Nanobody Mutations at the Surface of GABARAP

A tyrosine marks this site on gamma-aminobutyric acid receptor-associated protein (GABARAP), sitting on a strand beside a helix that mixes hydrophobic and basic side chains. The binder is a 122-residue nanobody. All structures and effects on binding described here come from prediction, not from laboratory measurement.

Target sequence: MQNTFTADAVWNDKEMKWEYKDEHPFEKRRAEGEKIRKKYPDRVPVIVEKAPKARVGDLDKKKYLVPSDLTVGQFYFLIRKRIHLRPEDALFFFVNNVIPPTSATMGSLYQEHHEEDFFLYIAYSDESVYGA

Starting nanobody: EVQLQASGGGLVQAGGSLRLSCAASGSDVDVVQMAWYRQSPGKERELVAKSLGENTRAADSVKGRFTISNDAAKNTVDLQMNSLKPEDTAVYYCNALNLKDIDPKGGPDGVWGQGTQVTVSS

Structure prediction before any mutation:
């Protein structure tokens, strides 16, 4: 049987449970995201959370307002530093269960993948298969 | 905490050049962006140039005349201003945005240095 959790099976029975969405109702998130985009047109609001069962450090902060022209690769570097990863430790980002290219800008990633609340959601993990 | 100190302003004749410097001091921080802004009397503060890692960008009004760069020897982010015009007269401010200063609720826009006056006489 194929449904939303099996075709992209990496994520379906270990679907990301976003703490940010649990803590903030949709209407509040959308109002905030819309306000941010108006006030800071050069930047994009991003939620970053650890994937289920990932064996990496936690971030002390989930919400980031990043410059649109920052690359995904540059953002990887900043997050690795924030969670104190050693050079040999793996880190992978997932946007809609797909690893984004490091050469993409955060602005282009946002434009393609932001949710209806005007936030871009990124999960991180030490494994290249989300939820595994 | 990073602290920023801007310097290099002054009076210069039209067509002249100035180099502004922004010295950063304090503890290690995850700097995302360094930038120069300016504010003329009666106008809103506007972006002049920014540096994001190795990538730089200048506002259209100064493109080709102003260049932002890092000076590793001095630990500064500099703004070289050439072919200055009276319209460039303003207080110039440097700004550092680091990862933990990113607050989407309209909080701080990072760290600001004090301004340095640039006056271009005709």
């Amino acid at each position: 049987m194929q449904n939303t959790f099996t075709a992209d099976a990496v994520w379906n029975d270990k679907e990301m449970k976003w703490e940010y969405k649990d803590e903030h109702p949709f209407e509040k998130r959308r109002a905030e995201g819309e306000k941010i985009r108006k006030k800071y047109p050069d930047r994009v609001p991003v939620i970053v959370e650890k994937a289920p069962k990932a064996r990496v450090g936690d971030l002390d902060k989930k919400k980031y307002l990043v410059p649109s022209d920052l690359t995904v690769g540059q953002f990887y570097f900043l997050i690795r530093k924030r969670i104190h990863l050693r050079p040999e430790d793996a880190l992978f980002f997932f946007v809609n269960n797909v690893i984004p290219p490091t050469s993409a800008t955060m602005g282009s990633l946002y434009q393609e993948h932001h949710e209806e609340d005007f936030f871009l959601y990124i999960a991180y993990s030490d494994e290249s298969v989300y939820g595994a | 905490e990073v602290q920023l100190q801007a310097s290099g302003g002054g009076l210069v004749q039209a067509g002249g050049s100035l180099r502004l410097s922004c010295a950063a001091s304090g503890s290690d921080v995850d700097v995302v962006q360094m930038a120069w802004y300016r504010q003329s009397p009666g106008k809103e503060r506007e972006l002049v140039a920014k540096s994001l890692g190795e990538n730089t960008r200048a506002a259209d009004s100064v493109k080709g005349r102003f260049t932002i760069s890092n000076d590793a020897a001095k630990n500064t982010v500099d703004l070289q201003m050439n072919s200055l015009k009276p319209e460039d007269t303003a207080v110039y401010y440097c700004n550092a945005l680091n990862l933990k200063d990113i607050d989407p609720k309209g909080g701080p826009d990072g760290v600001w240095g004090q301004g340095t006056q640039v006056t271009v006489s005709s």

Numbering is sequential along each chain, without an antibody scheme. Initially, the nanobody's CDR2 loop forms salt bridges to target Asp69, while CDR3 lies against target Tyr64, Leu65 and the helix residues Leu78 and Arg82. Each trial mutates the incumbent, the best nanobody so far, and is compared with it.

Trial 1 combines N55S in CDR2 with D109K in CDR3, and predicted affinity is lower. Binder Asn55 only grazes target Gln74, whereas Asp109 hydrogen-bonds to target Tyr40. The variant has no reliable pose. A lysine near target Arg43 may be repelled, though the mutations are not separated.

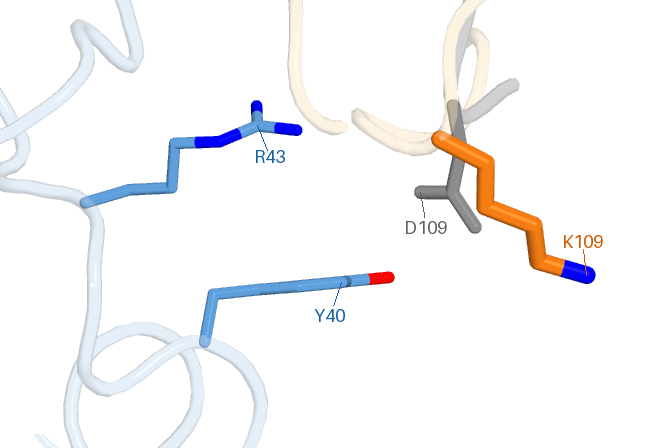
D109K near target Tyr40 and Arg43, with the old side chain gray, the new one orange and target residues blue. Throughout, dashed lines are the polar contacts of just the one model drawn; only those that persist from model to model count as bonds in the text.

Trial 2 introduces V31P in CDR1 with K100G and G107N in CDR3. Predicted affinity is higher, and all three are kept. Binder Lys100 brushes target Lys61 and Arg82, while the glycine replacing it makes a backbone hydrogen bond with Leu65. Removing a positive charge from these basic surroundings plausibly helps. Neither Pro31 nor Asn107 touches the target steadily, although either could shape its loop.

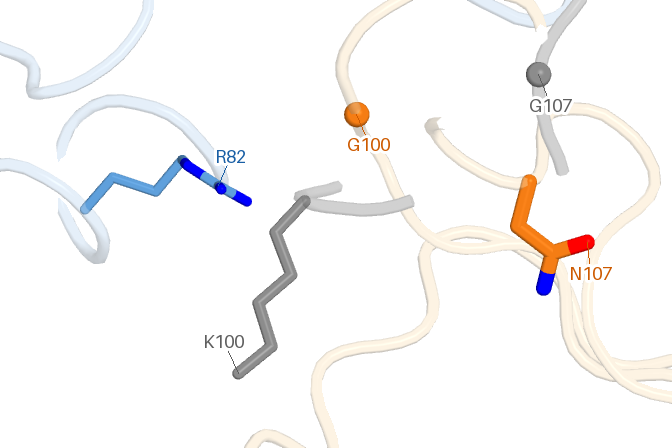
K100G and G107N, shown with target Arg82.

In trial 3, K50R and R57K in CDR2 with D101Q in CDR3 give lower predicted affinity. Both exchanged basic residues still pair with target Asp69. Gln101, however, loses the aspartate's contact with target Lys61, and the bond from Gly100 to target Leu65 disappears. These losses may outweigh new packing against target Lys81 and Tyr64.

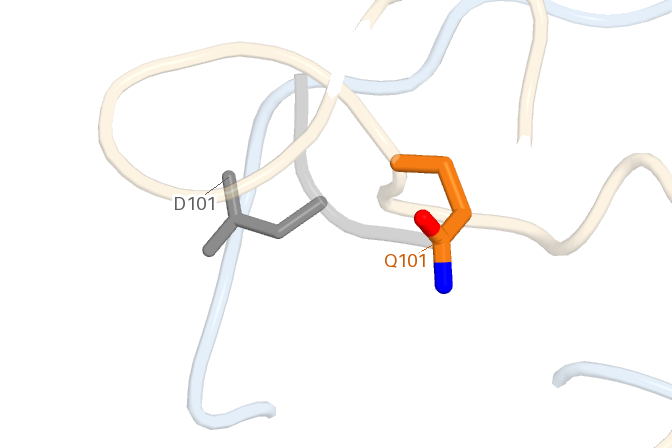
D101Q, with the old binder laid onto the new pose and no target residue near enough to draw.

Trial 4 pairs D30S in CDR1 with D109I, and predicted affinity is much lower. Serine cannot keep the salt bridge from binder Asp30 to target Lys81, and isoleucine removes an acid at the fringe of target Tyr40 and Arg43. The model finds no convincing pose.

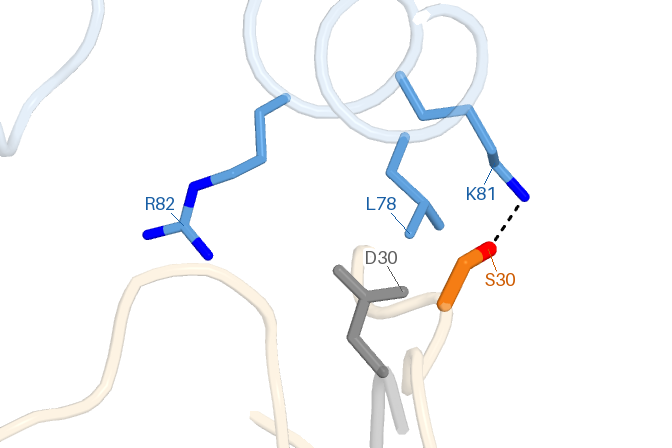
D30S near target Leu78, Lys81 and Arg82.

With L97Q and D109I, both in CDR3, trial 5 also yields far lower predicted affinity. Binder Leu97 rests against target Arg43, a contact that polar glutamine may suit less well. The pose is again uncertain, and the shared D109I prevents a verdict on glutamine.

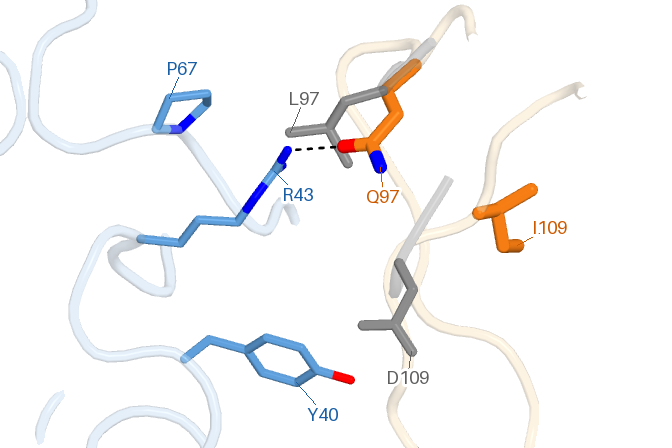
L97Q and D109I near target Tyr40, Arg43 and Pro67.

Trial 6 tests I102E with D109I; predicted affinity is sharply lower. Binder Ile102 in CDR3 lies against target Ile36, Lys63, Leu65 and Phe119. A charge would probably be costly in this largely hydrophobic setting, but no dependable pose emerges to check this.

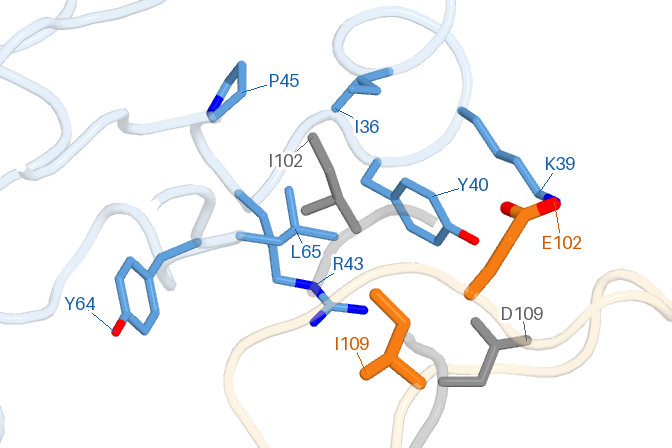
I102E and D109I laid onto the earlier pose, near target Ile36, Tyr40, Arg43 and Leu65.

Trial 7 makes D109I alone, and predicted affinity is much lower, with no settled pose. This mutation therefore suffices for a loss as severe as the previous three, leaving its companions unjudged. The faint contacts of Asp109 with target Tyr40 and Arg43 do not explain so large an effect. Its charge or a role in shaping CDR3 may matter, which would also fit the lysine variant.

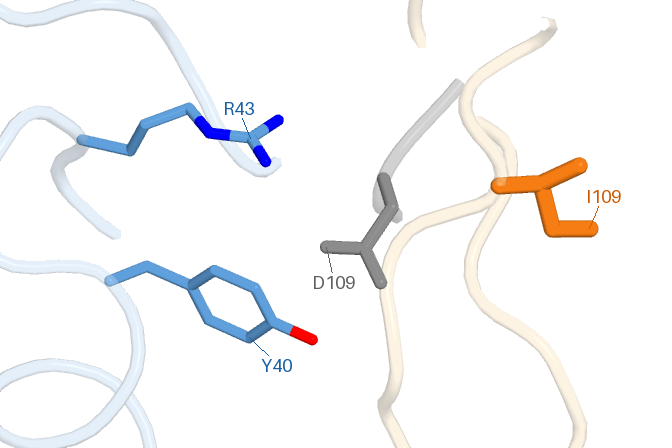
D109I laid onto the earlier pose, beside target Tyr40 and Arg43.

L99F in CDR3, the sole mutation of trial 8, gives higher predicted affinity and joins the incumbent. Like leucine, phenylalanine contacts target Tyr64, Leu78 and Arg82, but it reaches Ile79 in place of Phe75. The broad ring probably fills the space between strand and helix better. The loop also shifts, with binder Ile102 meeting target Tyr64 and taking over from Gly100 the backbone bond to Leu65.

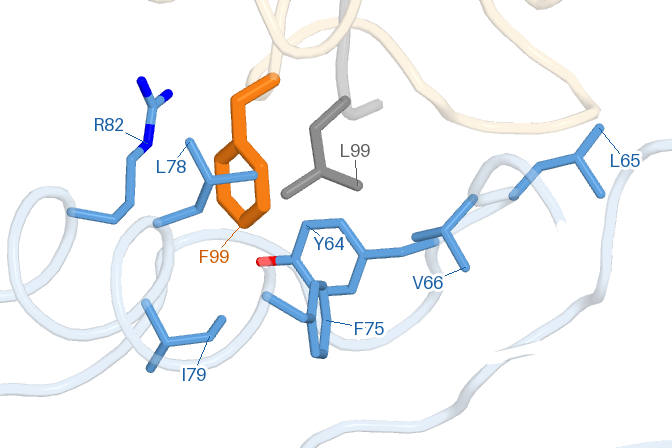
L99F among target Tyr64, Phe75, Leu78, Ile79 and Arg82.

Trial 9 combines I102E, P104D and D109I, for a much lower predicted affinity. Charges replace binder Ile102, against target Tyr64, and Pro104, against target Ile36, Lys63 and Leu65. No trustworthy pose remains, but D109I could account for that by itself.

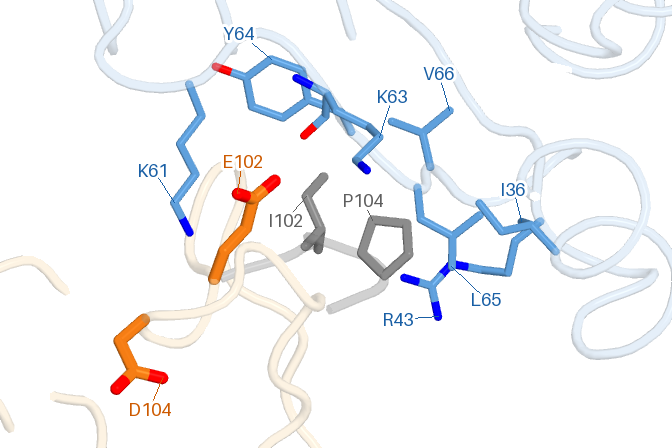
I102E and P104D laid onto the earlier pose, near target Lys63, Tyr64 and Leu65.

In trial 10, L52A and G53P in CDR2 accompany F99W, and predicted affinity is far lower. Binder Leu52 covers target Pro67 and Leu70 and bonds through its backbone to Gln74. Alanine offers less surface, proline constrains the neighboring backbone, and tryptophan enlarges the ring beside target Tyr64. Any of these might explain the lack of a firm pose.

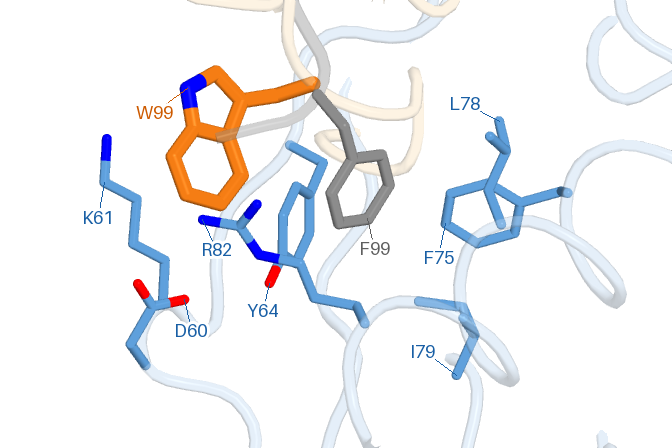
F99W laid onto the earlier pose, among target Tyr64, Leu78, Ile79 and Arg82.

Trial 11 brings Q33L in CDR1 and D103E in CDR3. Predicted affinity is higher, so both carry forward. Leucine settles against target Pro67, which glutamine scarcely reaches. The longer glutamate turns a glancing contact with target Lys61 and Lys63 into packing on Lys61 and Tyr64, despite approaching the like charge of target Asp60. Either improved fit could contribute.

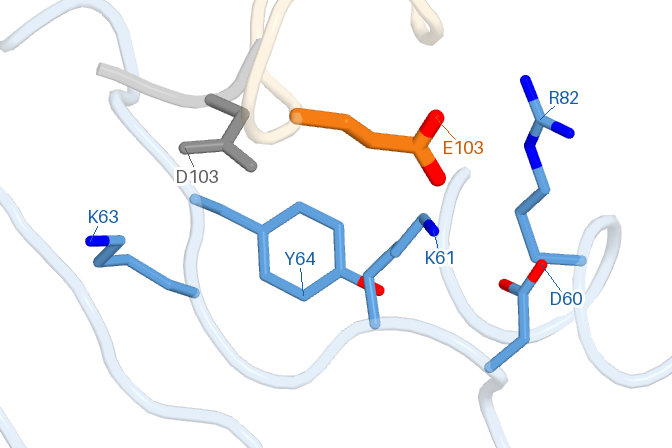
D103E near target Asp60, Lys61, Tyr64 and Arg82.

D30S and F99L together, in trial 12, leave predicted affinity much lower and the pose unresolved. Serine forfeits the salt bridges that binder Asp30 now makes to target Lys81 and Arg82, while leucine undoes the aromatic substitution. Since earlier designs hold a pose with Leu99, the missing acid probably shares responsibility.

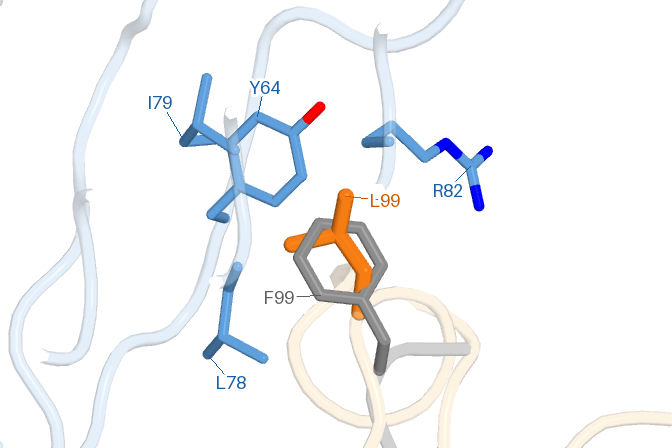
F99L beside target Tyr64, Leu78, Ile79 and Arg82.

Trial 13 applies G53L and P104D; predicted affinity is higher, and both enter the incumbent. Where glycine hardly meets target Gln74, leucine lies against Gln74 and Leu78. Binder Asp104 keeps proline's contact with target Lys63 and adds a salt bridge and a backbone hydrogen bond to it, the latter using an amide hydrogen that proline lacks. Together these gains appear to offset lost packing on target Leu65, Pro67 and Leu70.

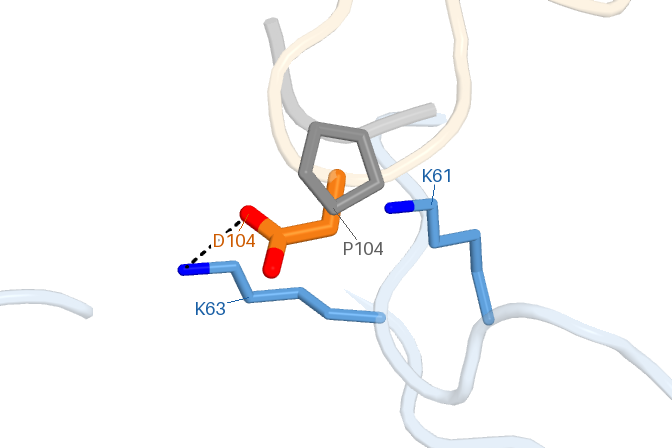
P104D beside target Lys61 and Lys63.

For D30Q with F99W in trial 14, predicted affinity is far lower. Neutral Gln30 loses the salt bridge to target Lys81. Trp99 contacts more of the hydrophobic patch, adding target Val66, Phe75 and Ile79, but leaves Arg82. It also bonds to the backbone of target Leu65, while binder Ile102 loses that bond and its contact with Tyr64. The larger ring may disturb the loop, though its effect cannot be separated from the lost charge.

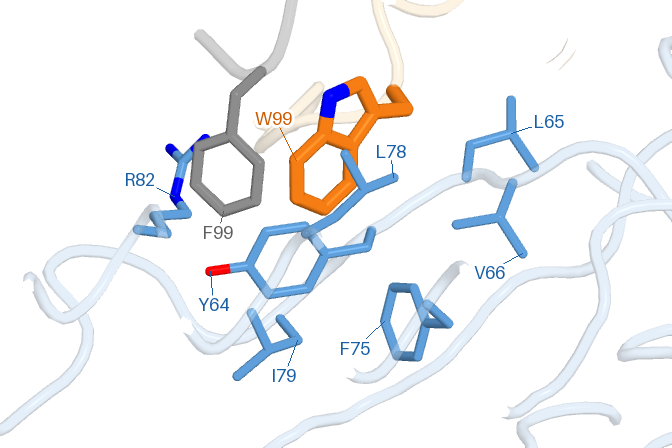
F99W, with the old binder laid onto the new pose, among target Tyr64, Leu65, Phe75 and Leu78.

Trial 15 combines L97D and F99P, giving much lower predicted affinity and no credible pose. Aspartate removes the hydrophobic surface against target Arg43, and proline both stiffens CDR3 and removes the ring between target Tyr64 and Leu78. The opposite charge offered to Arg43 evidently does not rescue the pair.

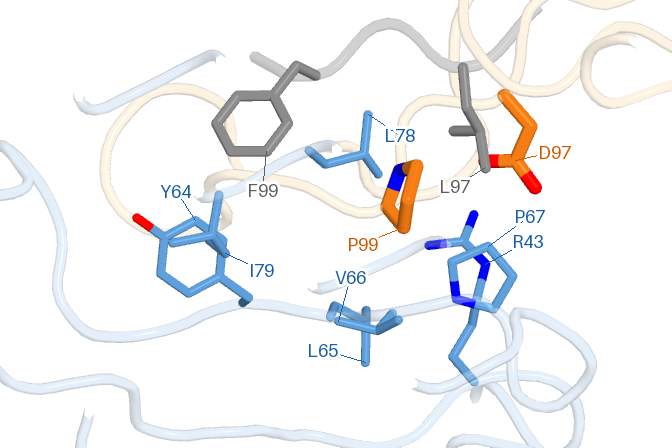
F99P and L97D laid onto the earlier pose, near target Arg43, Tyr64 and Leu78.

In trial 16, F99L, I102M and E103D result in lower predicted affinity. Leu99 lacks the ring's contact with target Tyr64, and Met102 moves from Tyr64 toward Val66, Phe75 and Leu78 while retaining the Leu65 bond. Asp103 preserves glutamate's salt bridge to target Arg82, but binder Asp104 loses its bridge to Lys63. Reduced coverage of the tyrosine and that lost pairing are plausible causes.

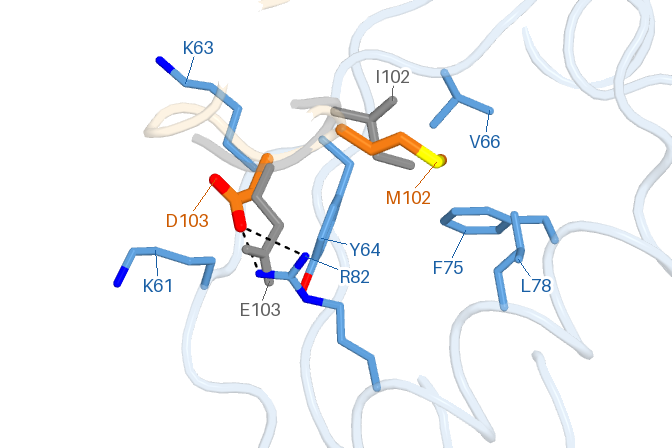
I102M and E103D near target Lys61, Tyr64, Phe75 and Arg82.

The best design is that of trial 13, carrying V31P, Q33L, G53L, L99F, K100G, D103E, P104D and G107N. Its predicted affinity is far higher than at the start, and its interface is modelled with confidence.

Final nanobody: EVQLQASGGGLVQAGGSLRLSCAASGSDVDPVLMAWYRQSPGKERELVAKSLLENTRAADSVKGRFTISNDAAKNTVDLQMNSLKPEDTAVYYCNALNFGDIEDKGNPDGVWGQGTQVTVSS

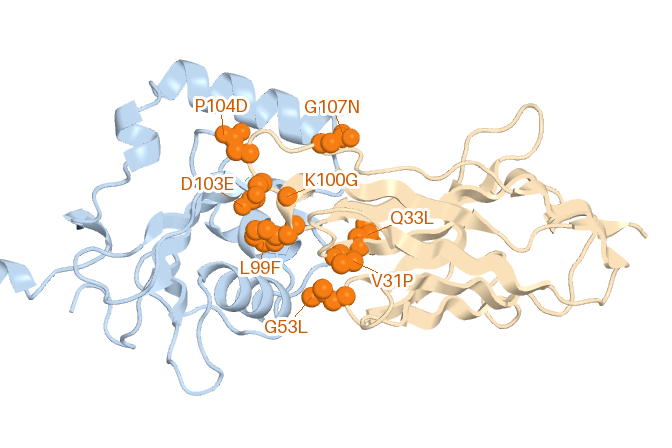
The final complex, with the target pale blue, the binder pale orange and side chains differing from the start as orange spheres.

The predictions favor a hydrophobic center ringed by complementary charges. At the center, binder Phe99 sits between target Tyr64 and Leu78, the only gain traced to a single mutation. Ile102 covers target Tyr64, leucines at binder positions 52, 53 and 97 meet target Pro67, Leu78 and Arg43 respectively, and the backbone at 102 and 104 bonds to target Leu65 and Lys63. Around this, acids at binder positions 30, 103 and 104 pair with target Lys81, Arg82 and Lys63, while binder Lys50 pairs with target Asp69.

The clearest thing to avoid is replacing Asp109 with isoleucine, however peripheral it looks. On evidence from combined mutations only, the predictions also disfavor lysine at 109, neutralizing Asp30, trimming Leu52, making Leu97 polar, and putting tryptophan or proline at 99.